Mutating a minibinder against a rice deaminase protein

The target was this sequence from a CMP/dCMP-type deaminase domain-containing protein of Oryza: MAAAAAEFMELALEQAKFALDNLEVPVGCVIVEDGKVISSGSNKTNATRNATRHAEMEAIDILLREWQGMGLDQPQVAEKFARCDLYE

The starting design was an 80-residue minibinder: SAVRRKMLLTRALINVMEWSGDKQLRAAGAELRKEFNVAEAEMIANANGSPAVKERIKQKFVKLQRAAAIEILQARERNQ

In silico complex, binder last:
Amino acid sequence: MAAAAAEFMELALEQAKFALDNLEVPVGCVIVEDGKVISSGSNKTNATRNATRHAEMEAIDILLREWQGMGLDQPQVAEKFARCDLYE
Amino acid sequence: SAVRRKMLLTRALINVMEWSGDKQLRAAGAELRKEFNVAEAEMIANANGSPAVKERIKQKFVKLQRAAAIEILQARERNQ
């Protein structure tokens, strides 16, 4: 459990490094369900005082598009988020 | 901590709501923010609390996550 959490934090830091490599404020996150990374986000804006919000919103938008595309209904999506953790 | 990771996801969902162009979704987000602030304060006050207390607080965030997810999807359906 501790080793898995450290792994997820490392992946979030990789997303932050990606933002840094693109000359952005280095913020990144991953969303994890059942021990698997199912989405990630990195700051992709040049003038953000809300870089954390951008990375988080990107990761959530990816999941919403994927789950709606799979045909999941409102209760199903709610239960999937309930099983998720965000690492930042 | 596990409670903090749930808090972070809950905060992110409420942020999605409050930054939406949809007026109804922003209003729902503002209401959930009030409950979130209480749960966050409880999390902070109980940082060294028992596992049972931490689990109870974690479930408050999970409840907020469910509410947020439903509101977000309803808004996306309205705006199709």
């Amino acid at each position: 459990m501790a080793a898995a959490a450290a792994e997820f934090m490392e992946l979030a830091l990789e997303q932050a490094k990606f933002a840094l490599d693109n000359l952005e404020v280095p913020v990144g996150c991953v969303i994890v369900e059942d021990g698997k990374v199912i989405s990630s986000g990195s700051n992709k804006t040049n003038a953000t005082r809300n870089a954390t919000r951008h990375a988080e919103m990107e990761a959530i938008d990816i999941l919403l598009r994927e789950w709606q595309g799979m045909g999941l209904d409102q209760p199903q999506v709610a239960e999937k988020f309930a099983r998720c953790d965000l690492y930042e | 901590s596990a409670v903090r990771r749930k808090m972070l996801l809950t905060r992110a969902l409420i942020n999605v709501m409050e930054w939406s162009g949809d007026k109804q979704l922003r209003a729902a987000g503002a209401e959930l923010r009030k409950e979130f602030n209480v749960a966050e304060a409880e999390m902070i006050a109980n940082a060294n609390g028992s596992p049972a207390v931490k689990e109870r607080i974690k479930q408050k965030f999970v409840k907020l996550q469910r509410a947020a997810a439903i509101e977000i999807l309803q808004a996306r359906e309205r705006n199709q």

The site combined a helical target surface, including Glu56, Ile60, Gln68 and Phe81, with a short strand running from Asp85 to Tyr87. The binder met it with helices 1 and 3. All structures and binding outcomes here were predicted from models of the interface, not measured. Each mutant carried one binder mutation and was compared with the template, the best design up to that point.

1. Arg66Asn changed a helix 3 arginine that lay against target Ala78 and Ala82 and formed a salt bridge with Glu79. Predicted affinity fell. Asparagine only grazed the two alanines and lost the bridge, suggesting that reach and positive charge mattered here.

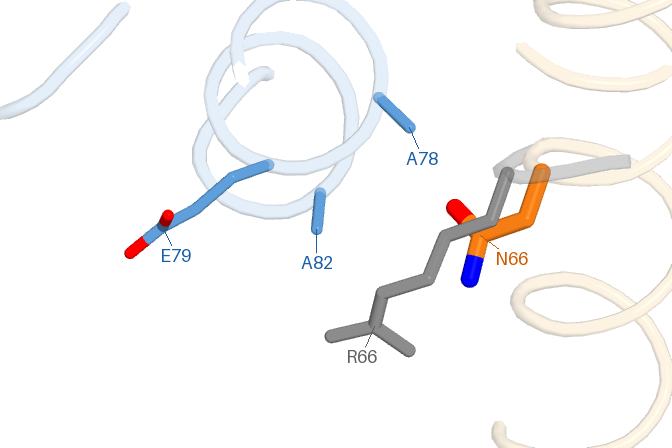
Arg66Asn beside target Ala78, Glu79 and Ala82, with the old side chain gray, the new one orange and target residues blue. Dashes in these pictures mark polar contacts in a single prediction; the text goes by what most predictions agree on, which may be fewer bonds.

2. Arg5Ala shortened a helix 1 residue that touched target Asp85 and Tyr87 and hydrogen-bonded to the latter. Computed binding went up, and this became the template. Alanine kept both neighbors and gained a backbone-to-backbone hydrogen bond with target Leu86. The small side chain probably let the helix settle against the strand.

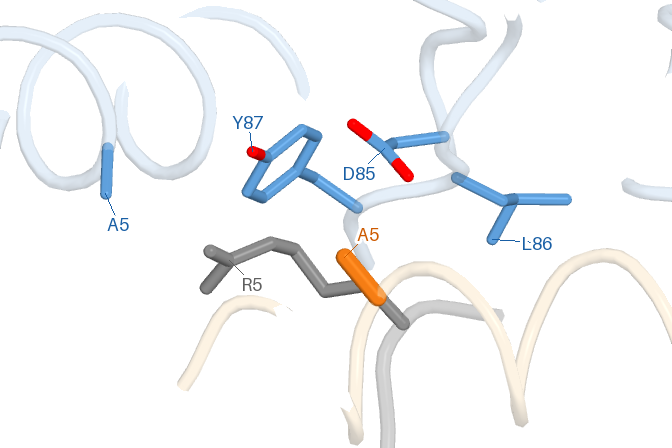
Arg5Ala with target Asp85, Leu86 and Tyr87.

3. Leu73Met replaced a helix 3 leucine resting on target Gln68, Gln74 and Val77. The mutation was predicted to improve binding and was carried forward. Methionine held the same partners, while binder Ala69 picked up target Val77. A flexible, unbranched chain may have allowed a closer fit.

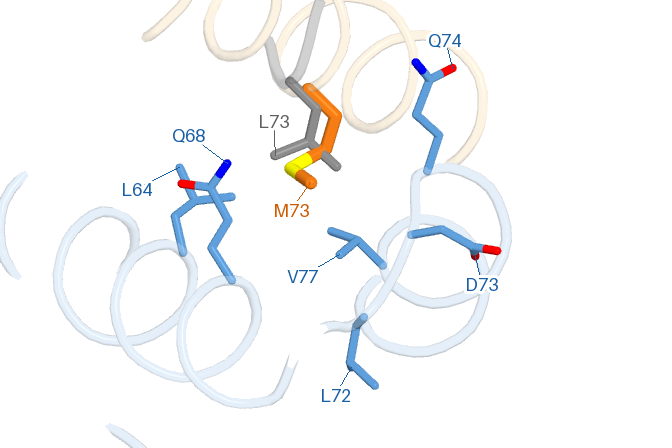
Leu73Met among target Gln68, Gln74 and Val77.

4. Leu9Tyr put an aromatic ring in helix 1, where leucine contacted target Phe81, Cys84, Asp85 and Leu86. Predicted affinity fell sharply. The binder could not be placed reliably on the target, so its new contacts were unknown. Tyrosine was plausibly too bulky and polar for this largely hydrophobic patch.

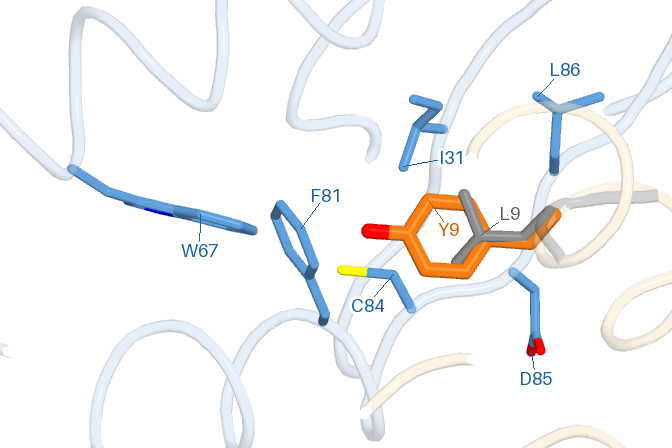
Leu9Tyr with target Phe81, Cys84, Asp85 and Leu86.

5. Arg76Tyr altered a helix 3 residue that lay along target Leu64 and Gln68, hydrogen-bonding to the glutamine. It was expected to reduce affinity. Tyrosine touched only Gln68 and made no hydrogen bond, perhaps because its rigid ring could not position a polar group as arginine did.

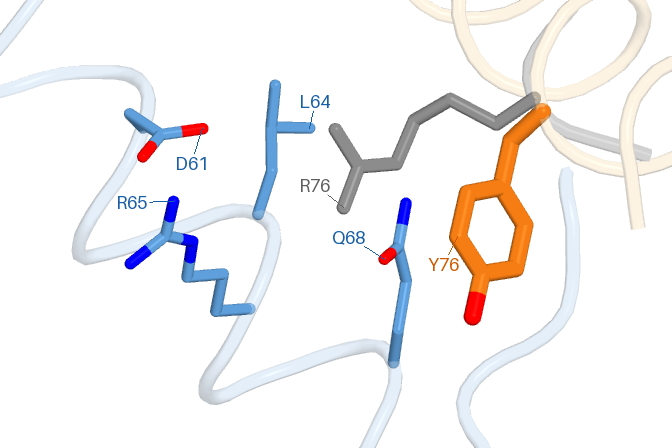
Arg76Tyr near target Asp61, Leu64 and Gln68.

6. Lys6Tyr replaced a helix 1 lysine that hydrogen-bonded to the target backbone at Ala82 and Cys84 and formed a salt bridge with Asp85. Computed binding went down. The ring leaned on target Cys84 and Asp85, but that packing apparently could not make up for the lost polar bonds.

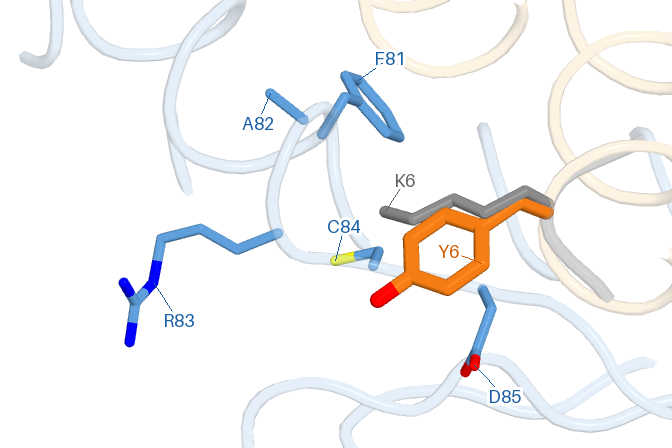
Lys6Tyr beside target Ala82, Cys84 and Asp85.

7. Trp19Asp exchanged a helix 1 tryptophan spanning target Asn50, Arg53 and Met57 for a small acid. Predicted affinity held about steady, and the template kept tryptophan. Aspartate formed a salt bridge with target Arg53, which also gained a hydrogen bond to binder Asn15. These may have offset the lost packing.

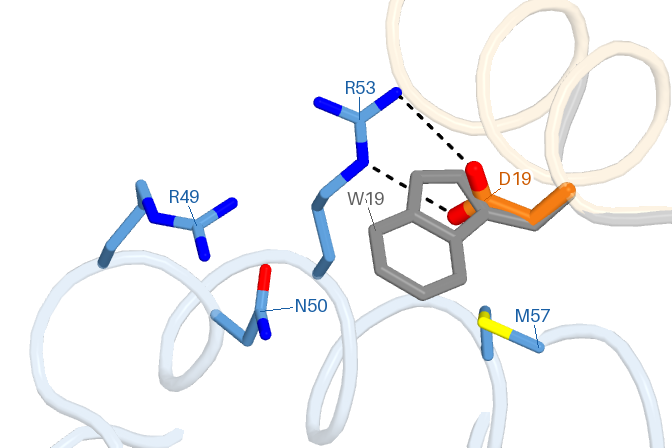
Trp19Asp with target Asn50, Arg53 and Met57.

8. Leu13Val trimmed a helix 1 side chain touching target Ile60 and Phe81. The change was predicted to impair binding. Valine reached Phe81 but not Ile60, so leucine's extra length was probably needed to span these hydrophobic residues.

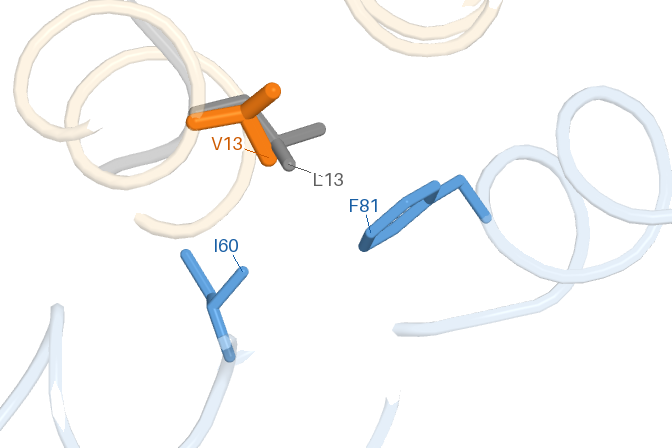
Leu13Val near target Ile60 and Phe81.

9. Ala12Asn added an amide in helix 1, where alanine sat against target Glu56. Predicted affinity rose, making this mutant the template. Asparagine still touched Glu56, with no new hydrogen bond. Among other shifts, binder Leu9 gained target Ile60, while binder Arg11 lost its salt bridge to Glu56. These mixed changes did not clearly explain the gain.

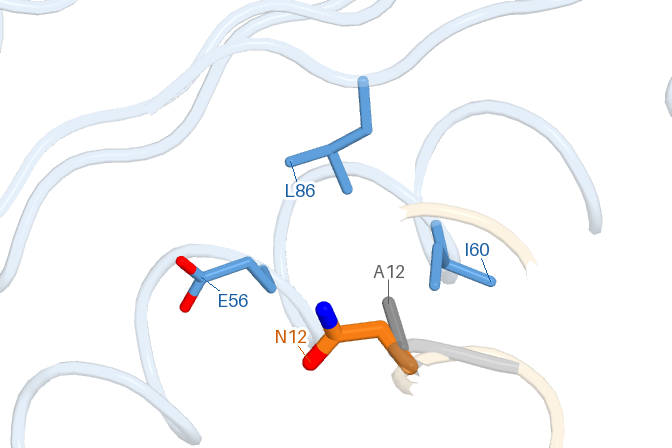
Ala12Asn with target Glu56, Ile60 and Leu86.

10. Arg66Lys swapped one positive residue for another, where arginine contacted target Ala78 and Ala82 and paired with Glu79. Computed binding was essentially unchanged, and arginine stayed. Lysine preserved the alanine contacts and the salt bridge, supporting the idea that a long, positive side chain supplied what asparagine had lacked.

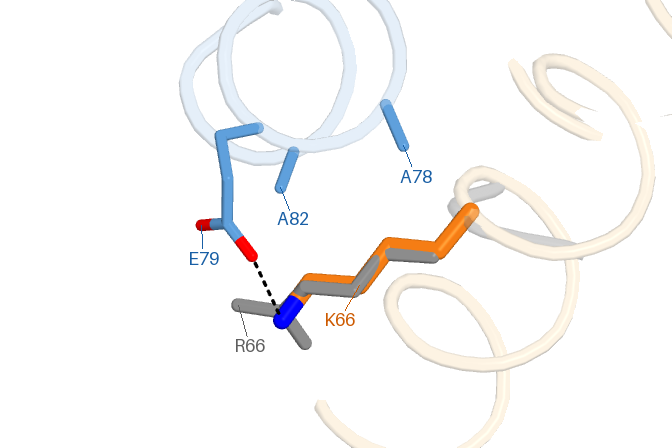
Arg66Lys beside target Ala78, Glu79 and Ala82.

11. Leu9Ile moved the branch point of a side chain now surrounded by target Ile60, Phe81, Cys84 and Leu86. Computed binding went down steeply. Isoleucine kept Cys84 and Leu86 and reached target Ile31, but lost Ile60 and Phe81. Because the two residues are isomers, shape was the likely cause.

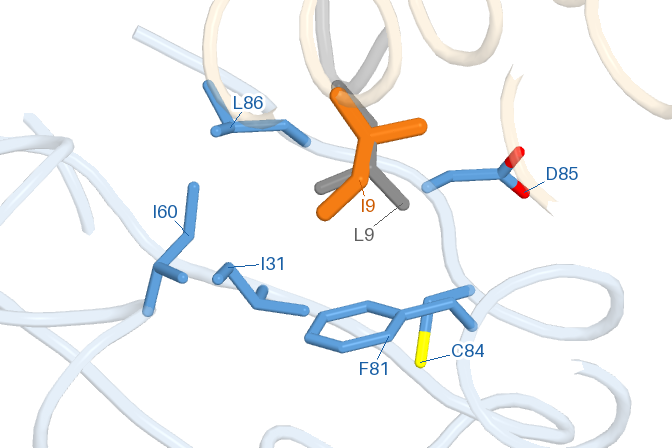
Leu9Ile among target Ile31, Ile60, Phe81, Cys84 and Leu86.

12. Ala5Met lengthened the residue that touched target Asp85 and Tyr87 and bonded to the Leu86 backbone. Predicted affinity fell. Methionine retained the packing but lost the backbone hydrogen bond, consistent with a larger side chain holding the helix away from the strand.

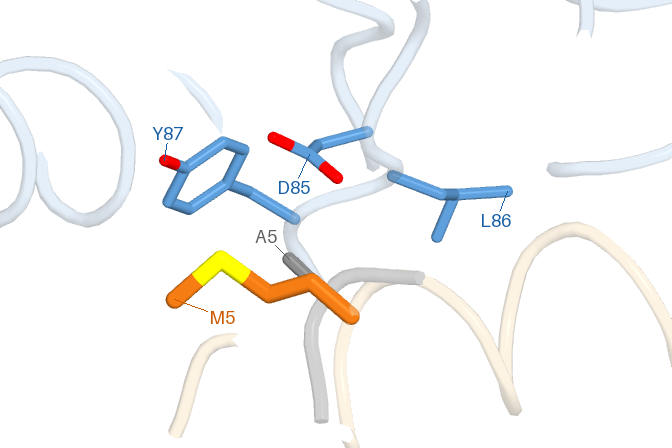
Ala5Met with target Asp85, Leu86 and Tyr87.

13. Leu8Tyr enlarged a helix 1 residue lying against target Leu86 and Glu88. Little change in affinity was expected, and the template kept leucine. Tyrosine touched the same partners, suggesting that this position had room for a ring.

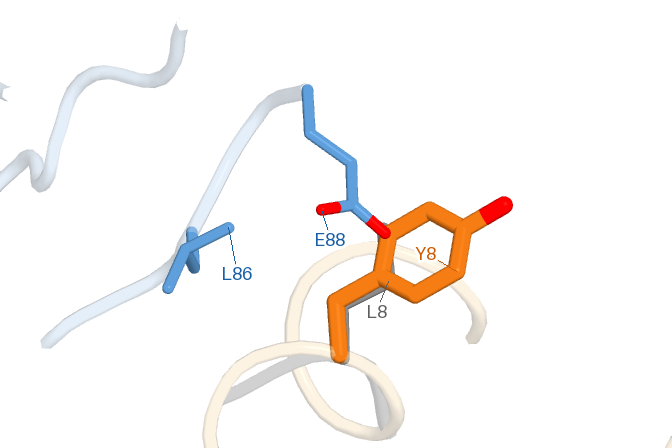
Leu8Tyr beside target Leu86 and Glu88.

14. Leu9Val shortened the leucine contacting target Ile60, Phe81, Cys84 and Leu86. It was predicted to impair binding severely. Valine touched target Cys84, Asp85 and Leu86 but, like isoleucine, missed Ile60 and Phe81. Side chains that branch next to the backbone seemed unable to fill this space properly.

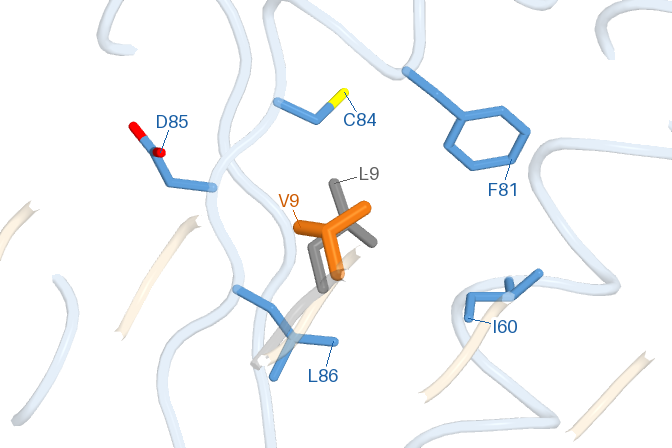
Leu9Val among target Ile60, Phe81, Cys84 and Leu86.

15. Arg76Tyr was made on the newer template, where arginine formed a salt bridge with target Asp61 and a hydrogen bond with Gln68. Computed binding went down, as before. Tyrosine merely rested against Gln68, and losing both polar interactions was the probable reason.

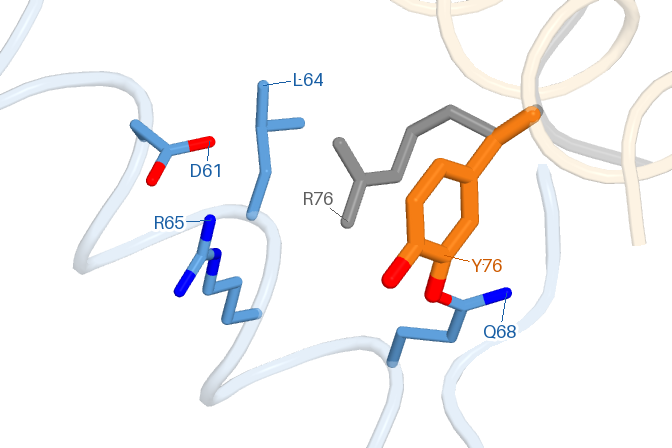
Arg76Tyr with target Asp61, Leu64, Arg65 and Gln68.

16. Trp19Lys introduced a positive charge where tryptophan touched target Arg53 and Met57. Predicted affinity hardly moved, leaving the template in place. Lysine kept only Met57. With either charge tolerated, the tryptophan ring appeared dispensable.

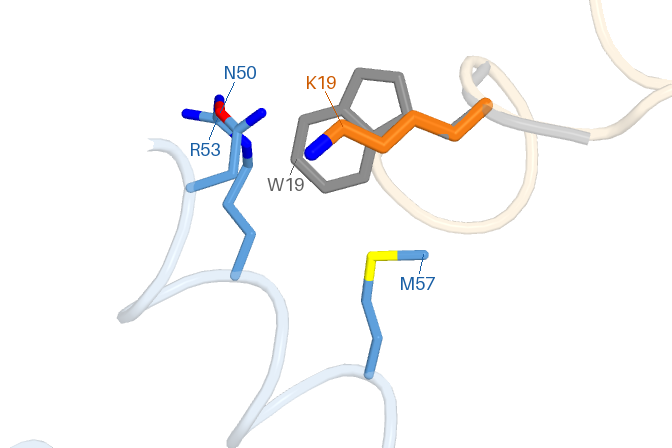
Trp19Lys near target Asn50, Arg53 and Met57.

17. Glu77Lys reversed the charge of a helix 3 residue that touched and hydrogen-bonded to target Gln74. Computed binding stayed about level, and glutamate was retained. Lysine found no lasting partner on the target, so the original bond, near the binder's end, probably contributed little.

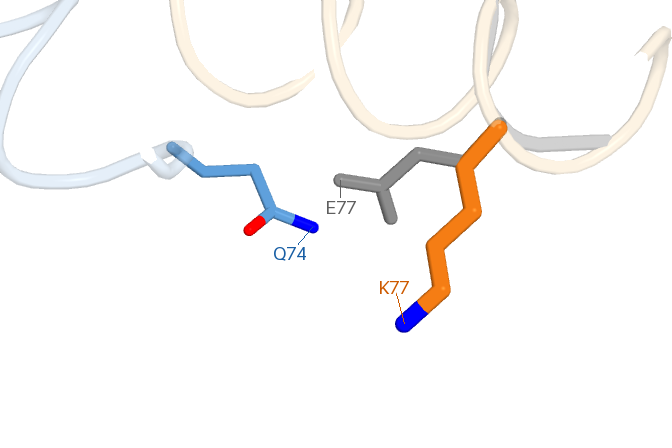
Glu77Lys beside target Gln74.

18. Ala5Arg put the starting residue back where alanine contacted target Asp85 and Tyr87 and bonded to the Leu86 backbone. This was expected to reduce affinity. Arginine regained its hydrogen bond to Tyr87 but, like methionine, lost the backbone bond, which appeared to be the more valuable one.

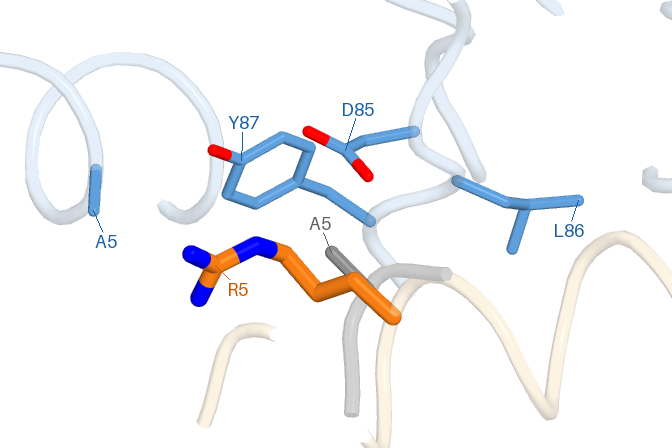
Ala5Arg with target Asp85, Leu86 and Tyr87.

The best design was mutant 9, which combined Arg5Ala, Leu73Met and Ala12Asn and was predicted to bind far better than the start. Its sequence was: SAVRAKMLLTRNLINVMEWSGDKQLRAAGAELRKEFNVAEAEMIANANGSPAVKERIKQKFVKLQRAAAIEIMQARERNQ

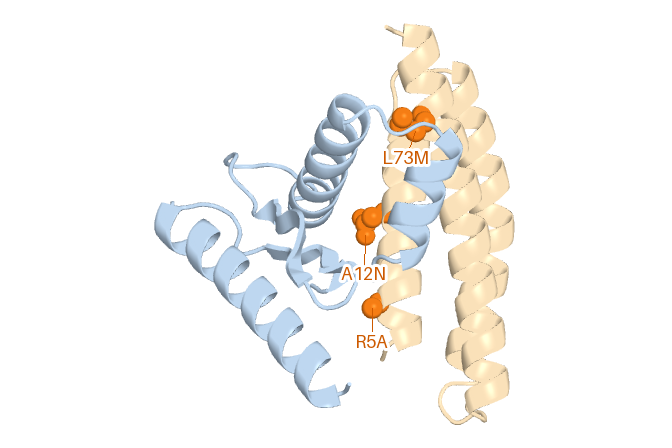
The final complex, with the target pale blue, the binder pale orange and side chains that differ from the start as orange spheres.

Against this target, the predictions favored a closely fitted hydrophobic center, with binder Leu9 and Leu13 both reaching target Ile60 and Phe81. Position 9 was the most sensitive one tested. At the target strand, alanine suited binder position 5, where it was the only residue tried that bonded to the Leu86 backbone. Methionine was preferred to leucine at position 73, and asparagine to alanine at 12, though the reasons were less clear.

Around that center, the models favored long, positive binder side chains facing target acids: lysine at 6 for Asp85, arginine or lysine at 66 for Glu79, and arginine at 76 for Asp61 and the nearby Gln68. Binder positions 8, 19 and 77 tolerated the replacements tried. The predictions argued against long side chains at 5, tyrosine, isoleucine or valine at 9, a shorter chain at 13, and trading the charges at 6, 66 or 76 for neutral residues.